Client: Which surface does my minibinder cover on this FeoA domain-containing protein from Arsenicicoccus?

Target: MPSLEDRVPLGSAPLRAPARVVEVVAAAAPRRRLAELGLRPGAVVQARSRTSGGGRVVAVDGSRIALDRATVSGLIVELADAELADVELTDVEGSAR

Starting binder: HLGEIFKLIRILESLGNVRFVIPQEHIEEARRKSPQALKDYMVEILEPALAMLDQLLEDGKVSKKRYEEIKKAIENVIKEVRQ

The predicted pose of the binder on its target:
Amino acid sequence: MPSLEDRVPLGSAPLRAPARVVEVVAAAAPRRRLAELGLRPGAVVQARSRTSGGGRVVAVDGSRIALDRATVSGLIVELADAELADVELTDVEGSAR
Amino acid sequence: HLGEIFKLIRILESLGNVRFVIPQEHIEEARRKSPQALKDYMVEILEPALAMLDQLLEDGKVSKKRYEEIKKAIENVIKEVRQ
Repeated sequence: MPSLEDRVPLGSAPLRAPARVVEVVAAAAPRRRLAELGLRPGAVVQARSRTSGGGRVVAVDGSRIALDRATVSGLIVELADAELADVELTDVEGSAR
Repeated sequence: HLGEIFKLIRILESLGNVRFVIPQEHIEEARRKSPQALKDYMVEILEPALAMLDQLLEDGKVSKKRYEEIKKAIENVIKEVRQ
């Protein structure tokens, strides 16, 4: 079963790994700003760089958004290439040769 | 120094598809903790500005001359904040 173990704060997501936003935990005004910029549940984002203070620059919808540490901690994401059911990858498509 | 920082941020946002989210509550929280915490937060905001400026140059959204001017301005504010 997919589980909450596949949901991590954005700060725990690897750089350059696609992730899907599943929850935005923030006060109403910053949550609205984030949504206007494309950071809303369902959006696919990618962390591009870290700052020394724990913030991130993220890519979404062709733009880049700088987020401070506290905002990053409220962005809950699901990694796009994570193993949701804890099964090992098996590549059976190679048999078409 | 916040005024200078927001002016630089607006310049960067005018050049391309870069945006900053800087909630007022986060500024006030740092201010309440200590003068040093506020300084640290200001640097936290400015570090990604340098990375974004590099990206704007790479994307062709800013001339080399304008890039150098903005870069110096950001670096100078970081230096002033850390003093």

Consultant: It covers an exposed strand edge and its surroundings. Binder R19 and V21 pair their backbones with target R64 and A66. V21 also reaches the target helix bearing L34, while the binder's third helix lies across target T51, V57 and A66. All structures and outcomes here are computed predictions, not measurements.

Client: Is the E13D variant a stronger binder than the starting design?

Consultant: No, it is predicted to be weaker. E13, in the binder's first helix, only grazes target R33, and the shorter aspartate makes no lasting contact. Reach may matter, though so faint a contact explains little.

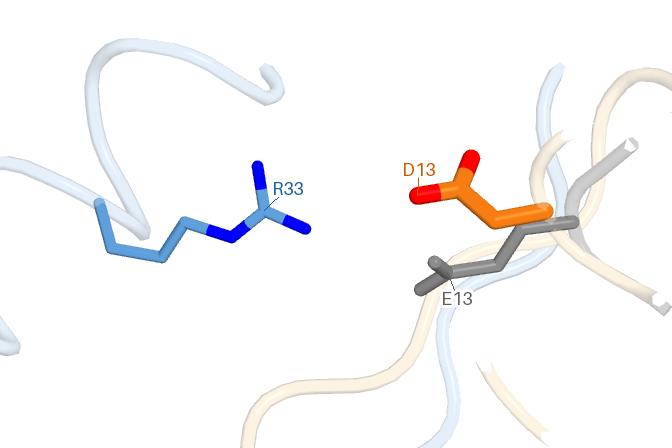
E13D near target R33, with the old side chain gray, the new one orange and target residues blue. These views use one predicted model apiece and draw its polar contacts as dashes; some don't hold up in repeat predictions, and the text doesn't count them.

Client: Is V21F worth pursuing for binding?

Consultant: Not for binding; the prediction is unchanged, so valine stays. Valine touches target R33, L34 and L67. The ring trades L67 for P30, L37 and T71, while binder P23 loses target P30. The site seems to tolerate bulk without rewarding it.

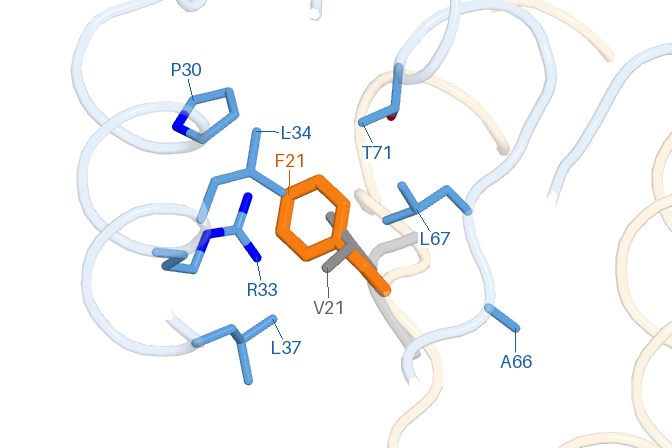
V21F among target P30, R33, L34, L37 and L67.

Client: Does H26P enhance affinity over the starting design?

Consultant: No, predicted affinity is greatly diminished. H26, in the binder's second helix, hydrogen-bonds to target D68 and rests against A70 and T71. Proline cannot donate that bond, hardly reaches the surface and may also disturb the helix.

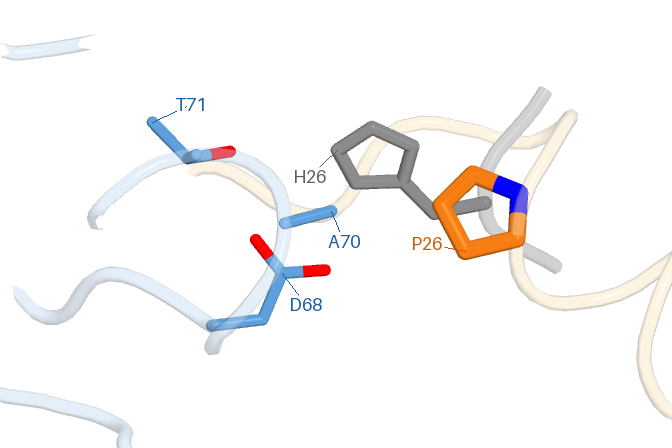
H26P beside target D68, A70 and T71.

Client: Would P48N count as affinity-maturing?

Consultant: Yes, it matures predicted affinity, giving the best design so far. Proline, in the binder's third helix, sits against target T51 and A66. Asparagine gives up A66 but hydrogen-bonds to T51. That bond may help, as may removing a proline from a helix.

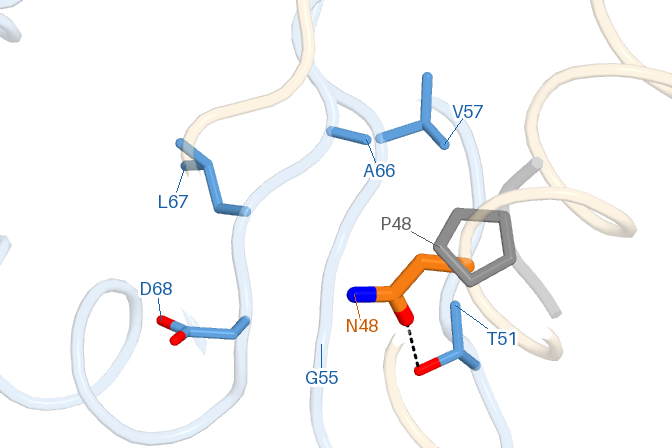
P48N near target T51 and A66.

Client: Imagine adding only N17D to that design. How would affinity compare?

Consultant: It is predicted to be comparable, so asparagine stays. Either residue in this binder loop touches target S63 and bonds to R64 backbone to backbone, which needs no particular side chain.

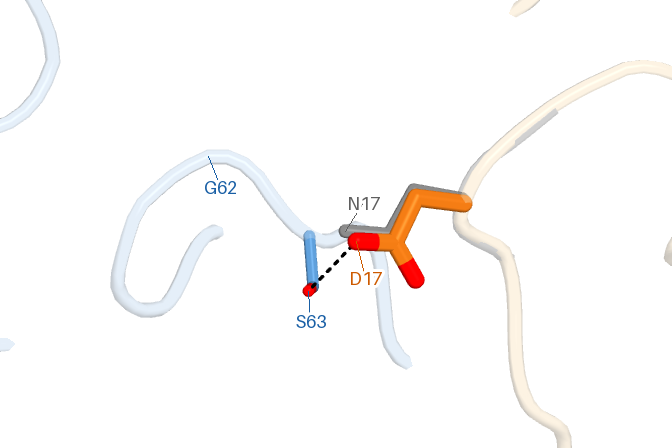
N17D beside target G62 and S63.

Client: Is N17Q/K61R stronger than the best design so far?

Consultant: No, it is modelled as equivalent and is not kept. Glutamine preserves the same contacts. Binder K61 has no lasting target contact, and arginine there brings its positive charge near target R64, with no evident net cost for the pair.

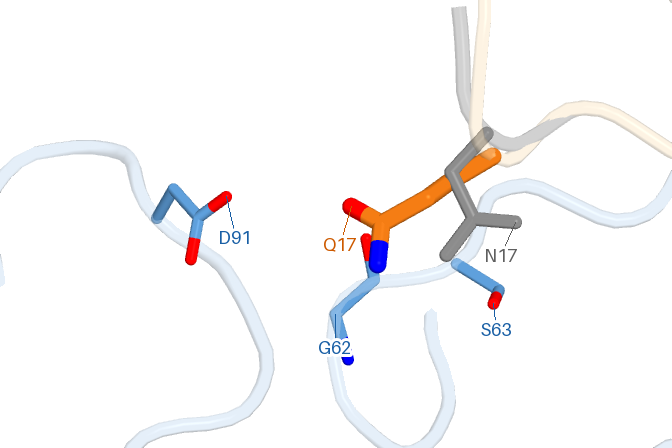
N17Q near target G62, S63 and D91.

Client: Is E25S/M52E worth pursuing?

Consultant: No, it is expected to bind worse. Serine mostly loses binder E25's contact with target P30. Binder M52 nestles among target V57, R64, I65 and A66; glutamate salt-bridges to R64 but leaves I65 and A66, and binder D59 loses its own bridge to R64. Charge probably suits this largely nonpolar patch poorly, but either mutation could be responsible.

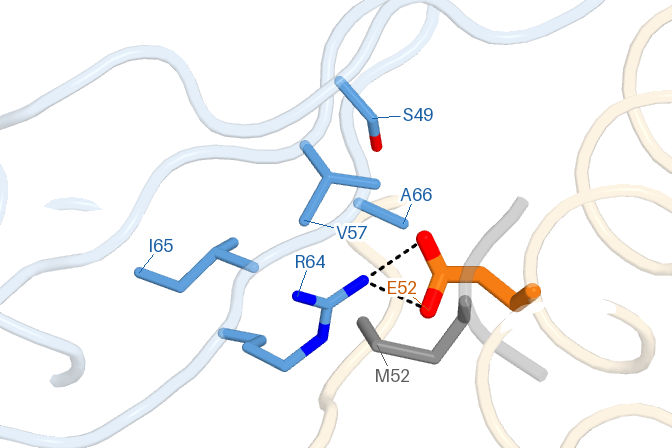
M52E among target V57, R64, I65 and A66.

Client: Does H26Y show enhanced affinity?

Consultant: No, computed affinity is diminished. Tyrosine lies against target D68 and A70 but lacks histidine's hydrogen bond to D68. Proline loses it too, suggesting that the bond matters more than simply having a ring.

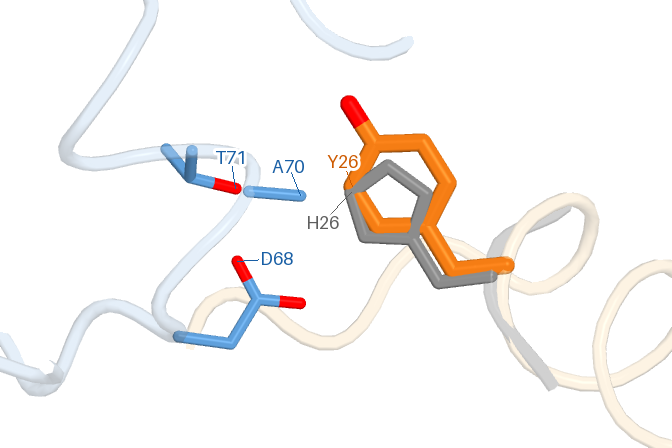
H26Y beside target D68, A70 and T71.

Client: Would E58Q mature affinity?

Consultant: No, predicted affinity stays flat. E58, in the binder's third helix, salt-bridges to target R16 and R48, while neutral glutamine holds no lasting contact. Those bridges apparently add little, perhaps because water competes for the charges.

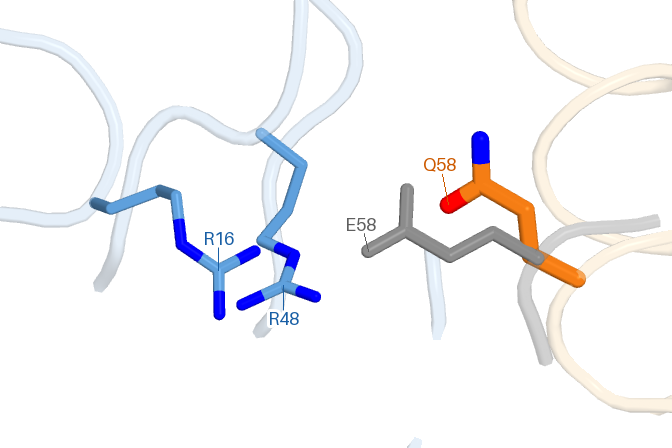
E58Q near target R16 and R48.

Client: Suppose the only mutation is E58F. How does that compare?

Consultant: Roughly unchanged in the prediction. The same bridges disappear, and the ring finds nothing steady to lean on. Neither replacement helps, so glutamate stays.

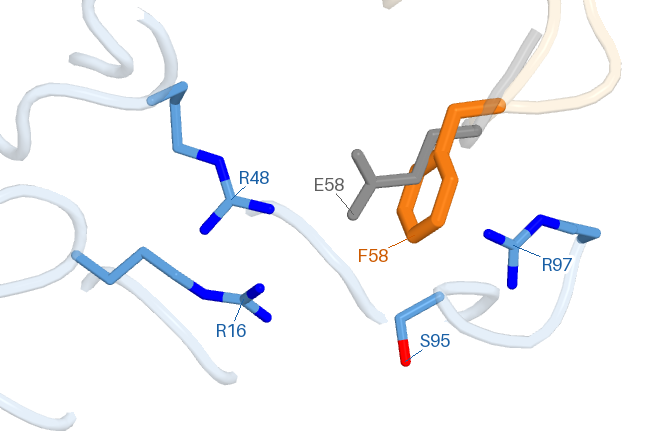
E58F near target R16, R48, S95 and R97.

Client: Is V21T a stronger binder than the best design so far?

Consultant: No, it is modelled as weaker. Threonine keeps the strand pairing and adds hydrogen bonds to the target backbone at A66 and D68, but loses L34. Although valine is similar in size, a hydroxyl seems a poor substitute for its methyl among these leucines.

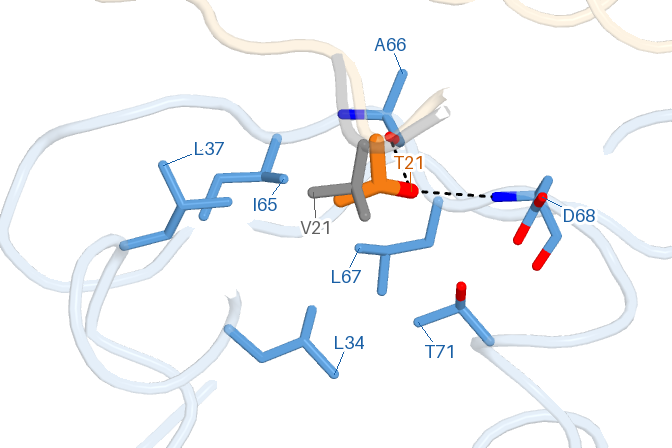
V21T among target L34, A66, L67 and D68.

Client: Is N17Q worth pursuing alone?

Consultant: Not for binding, which is predicted to be unchanged. The contact with target S63 and the backbone bond to R64 persist, as with aspartate, so there is no reason to switch.

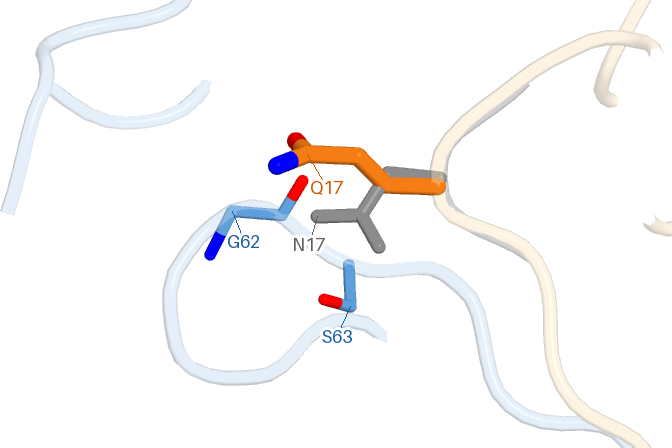
N17Q beside target G62 and S63.

Client: Does Q55H show enhanced affinity?

Consultant: Yes, predicted affinity is enhanced, and this becomes the best design so far. Glutamine, in the binder's third helix, touches target R48 and R64. Histidine keeps both, adds V57 and hydrogen-bonds to S49 and R64. A compact polar side chain plausibly suits this mixed surface.

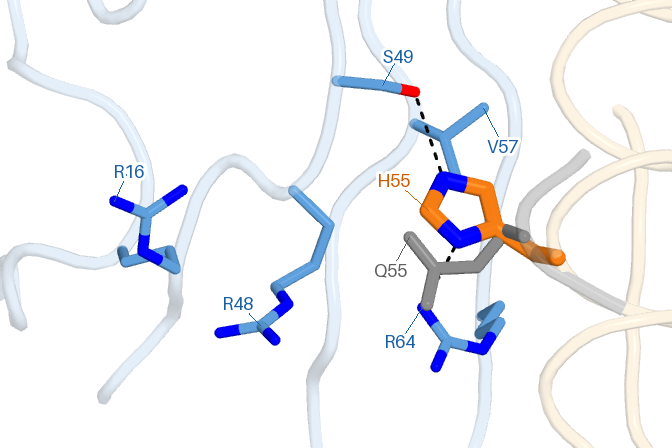
Q55H among target R48, S49, V57 and R64.

Client: Would K33E be affinity-maturing on top of that?

Consultant: No, computed affinity stays flat, and lysine remains. Neither side chain at this position in the binder's second helix engages the target, which probably explains why reversing the charge does so little.

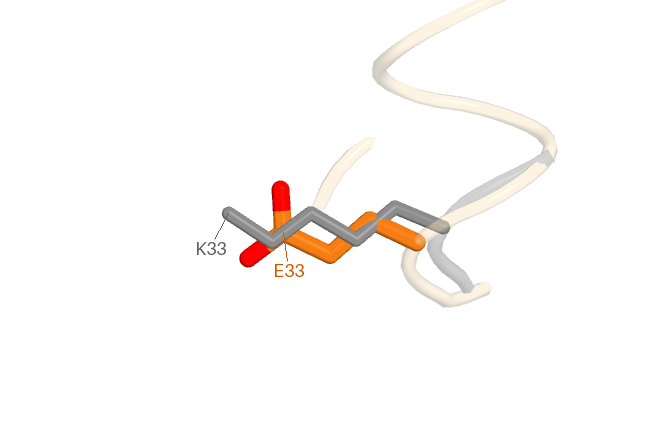
K33E, with no target residue close enough to be drawn.

Client: Imagine F20I/H55N in the best design so far. How would affinity compare?

Consultant: It is expected to be comparable, so the pair is not kept. Isoleucine on the binder's strand touches target A66 as phenylalanine does. Asparagine loses target R48 but retains histidine's hydrogen bonds to S49 and R64 and its contact with V57. Those shared contacts may be what counts, although the two mutations could mask each other.

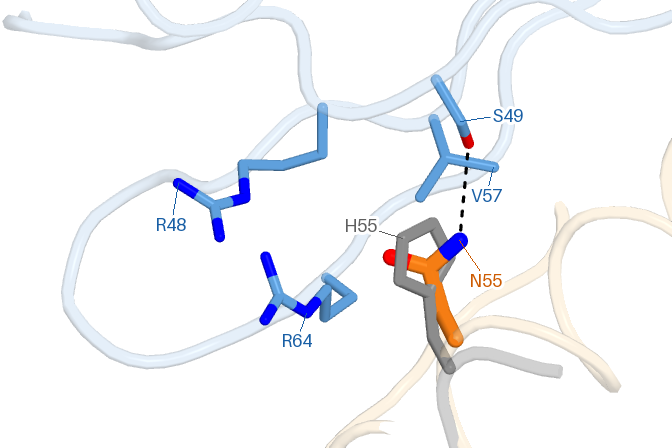
H55N among target R48, S49, V57 and R64.

Client: Is V21K a stronger binder?

Consultant: No, it is predicted to be far weaker. Lysine keeps the backbone bond and touches target L34, L37 and L67, but puts a positive charge among those leucines and near target R33. Since phenylalanine is tolerated and threonine is not, polarity looks more harmful than size.

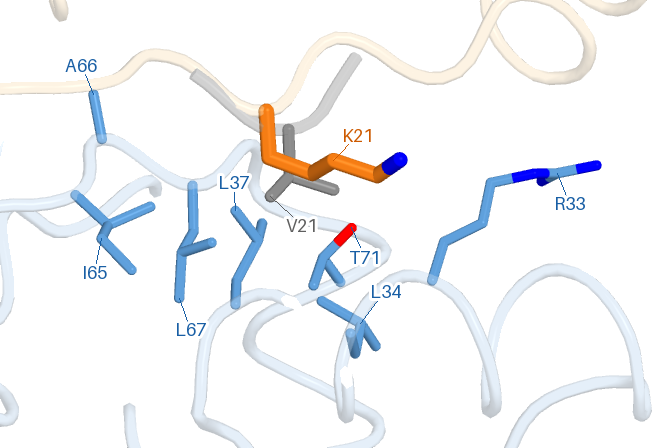
V21K among target R33, L34, L37 and L67.

Client: Is N17D/N48L worth pursuing?

Consultant: Yes, it is predicted to bind better, and both mutations are kept. Aspartate loses a hydrogen bond to the backbone of target G62. Leucine gives up asparagine's hydrogen bonds to target T51 and L67 but fits against T51, G55, A66, L67 and D68. N17D alone makes no difference in the earlier design, which points to leucine filling this hollow, though N48L is never tried alone. Both replacements remove the original proline, and a hydrogen bond here appears dispensable.

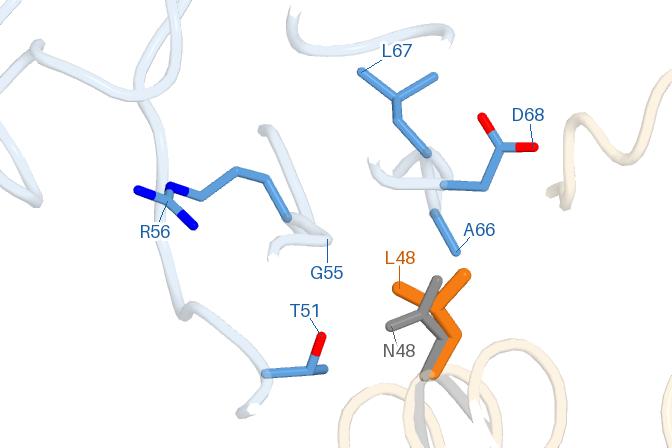
N48L among target T51, G55, A66, L67 and D68.

Client: Which design is best overall?

Consultant: That one, carrying N17D/P48L/Q55H relative to the start. Its predicted binding is far better than the starting design's, and its interface is modelled with confidence.

Final binder: HLGEIFKLIRILESLGDVRFVIPQEHIEEARRKSPQALKDYMVEILELALAMLDHLLEDGKVSKKRYEEIKKAIENVIKEVRQ

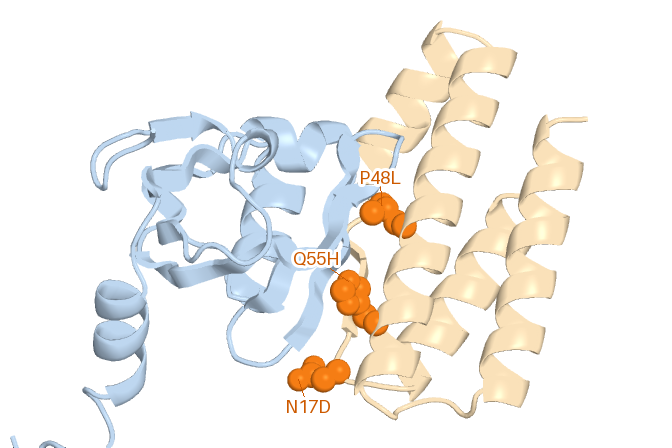
The whole final complex, with the target pale blue, the binder pale orange and side chains differing from the start as orange spheres.

Client: So what does this target want from a binder?

Consultant: The predictions favor a strand paired with target R64 and A66, with a nonpolar side chain at binder position 21 facing L34 and L67. They favor H26 bonding to target D68, leucine at binder position 48 beside target T51 and A66, and histidine, or perhaps asparagine, at binder position 55 bonding to target S49 and R64. Binder M52 and E25 are safest kept, though the evidence comes from changing them together, and E13 fares better than aspartate. Binder positions 17, 33 and 58 tolerate the substitutions tried. The things to avoid are polarity at binder position 21, especially positive charge, and replacements for H26 that lose its hydrogen bond.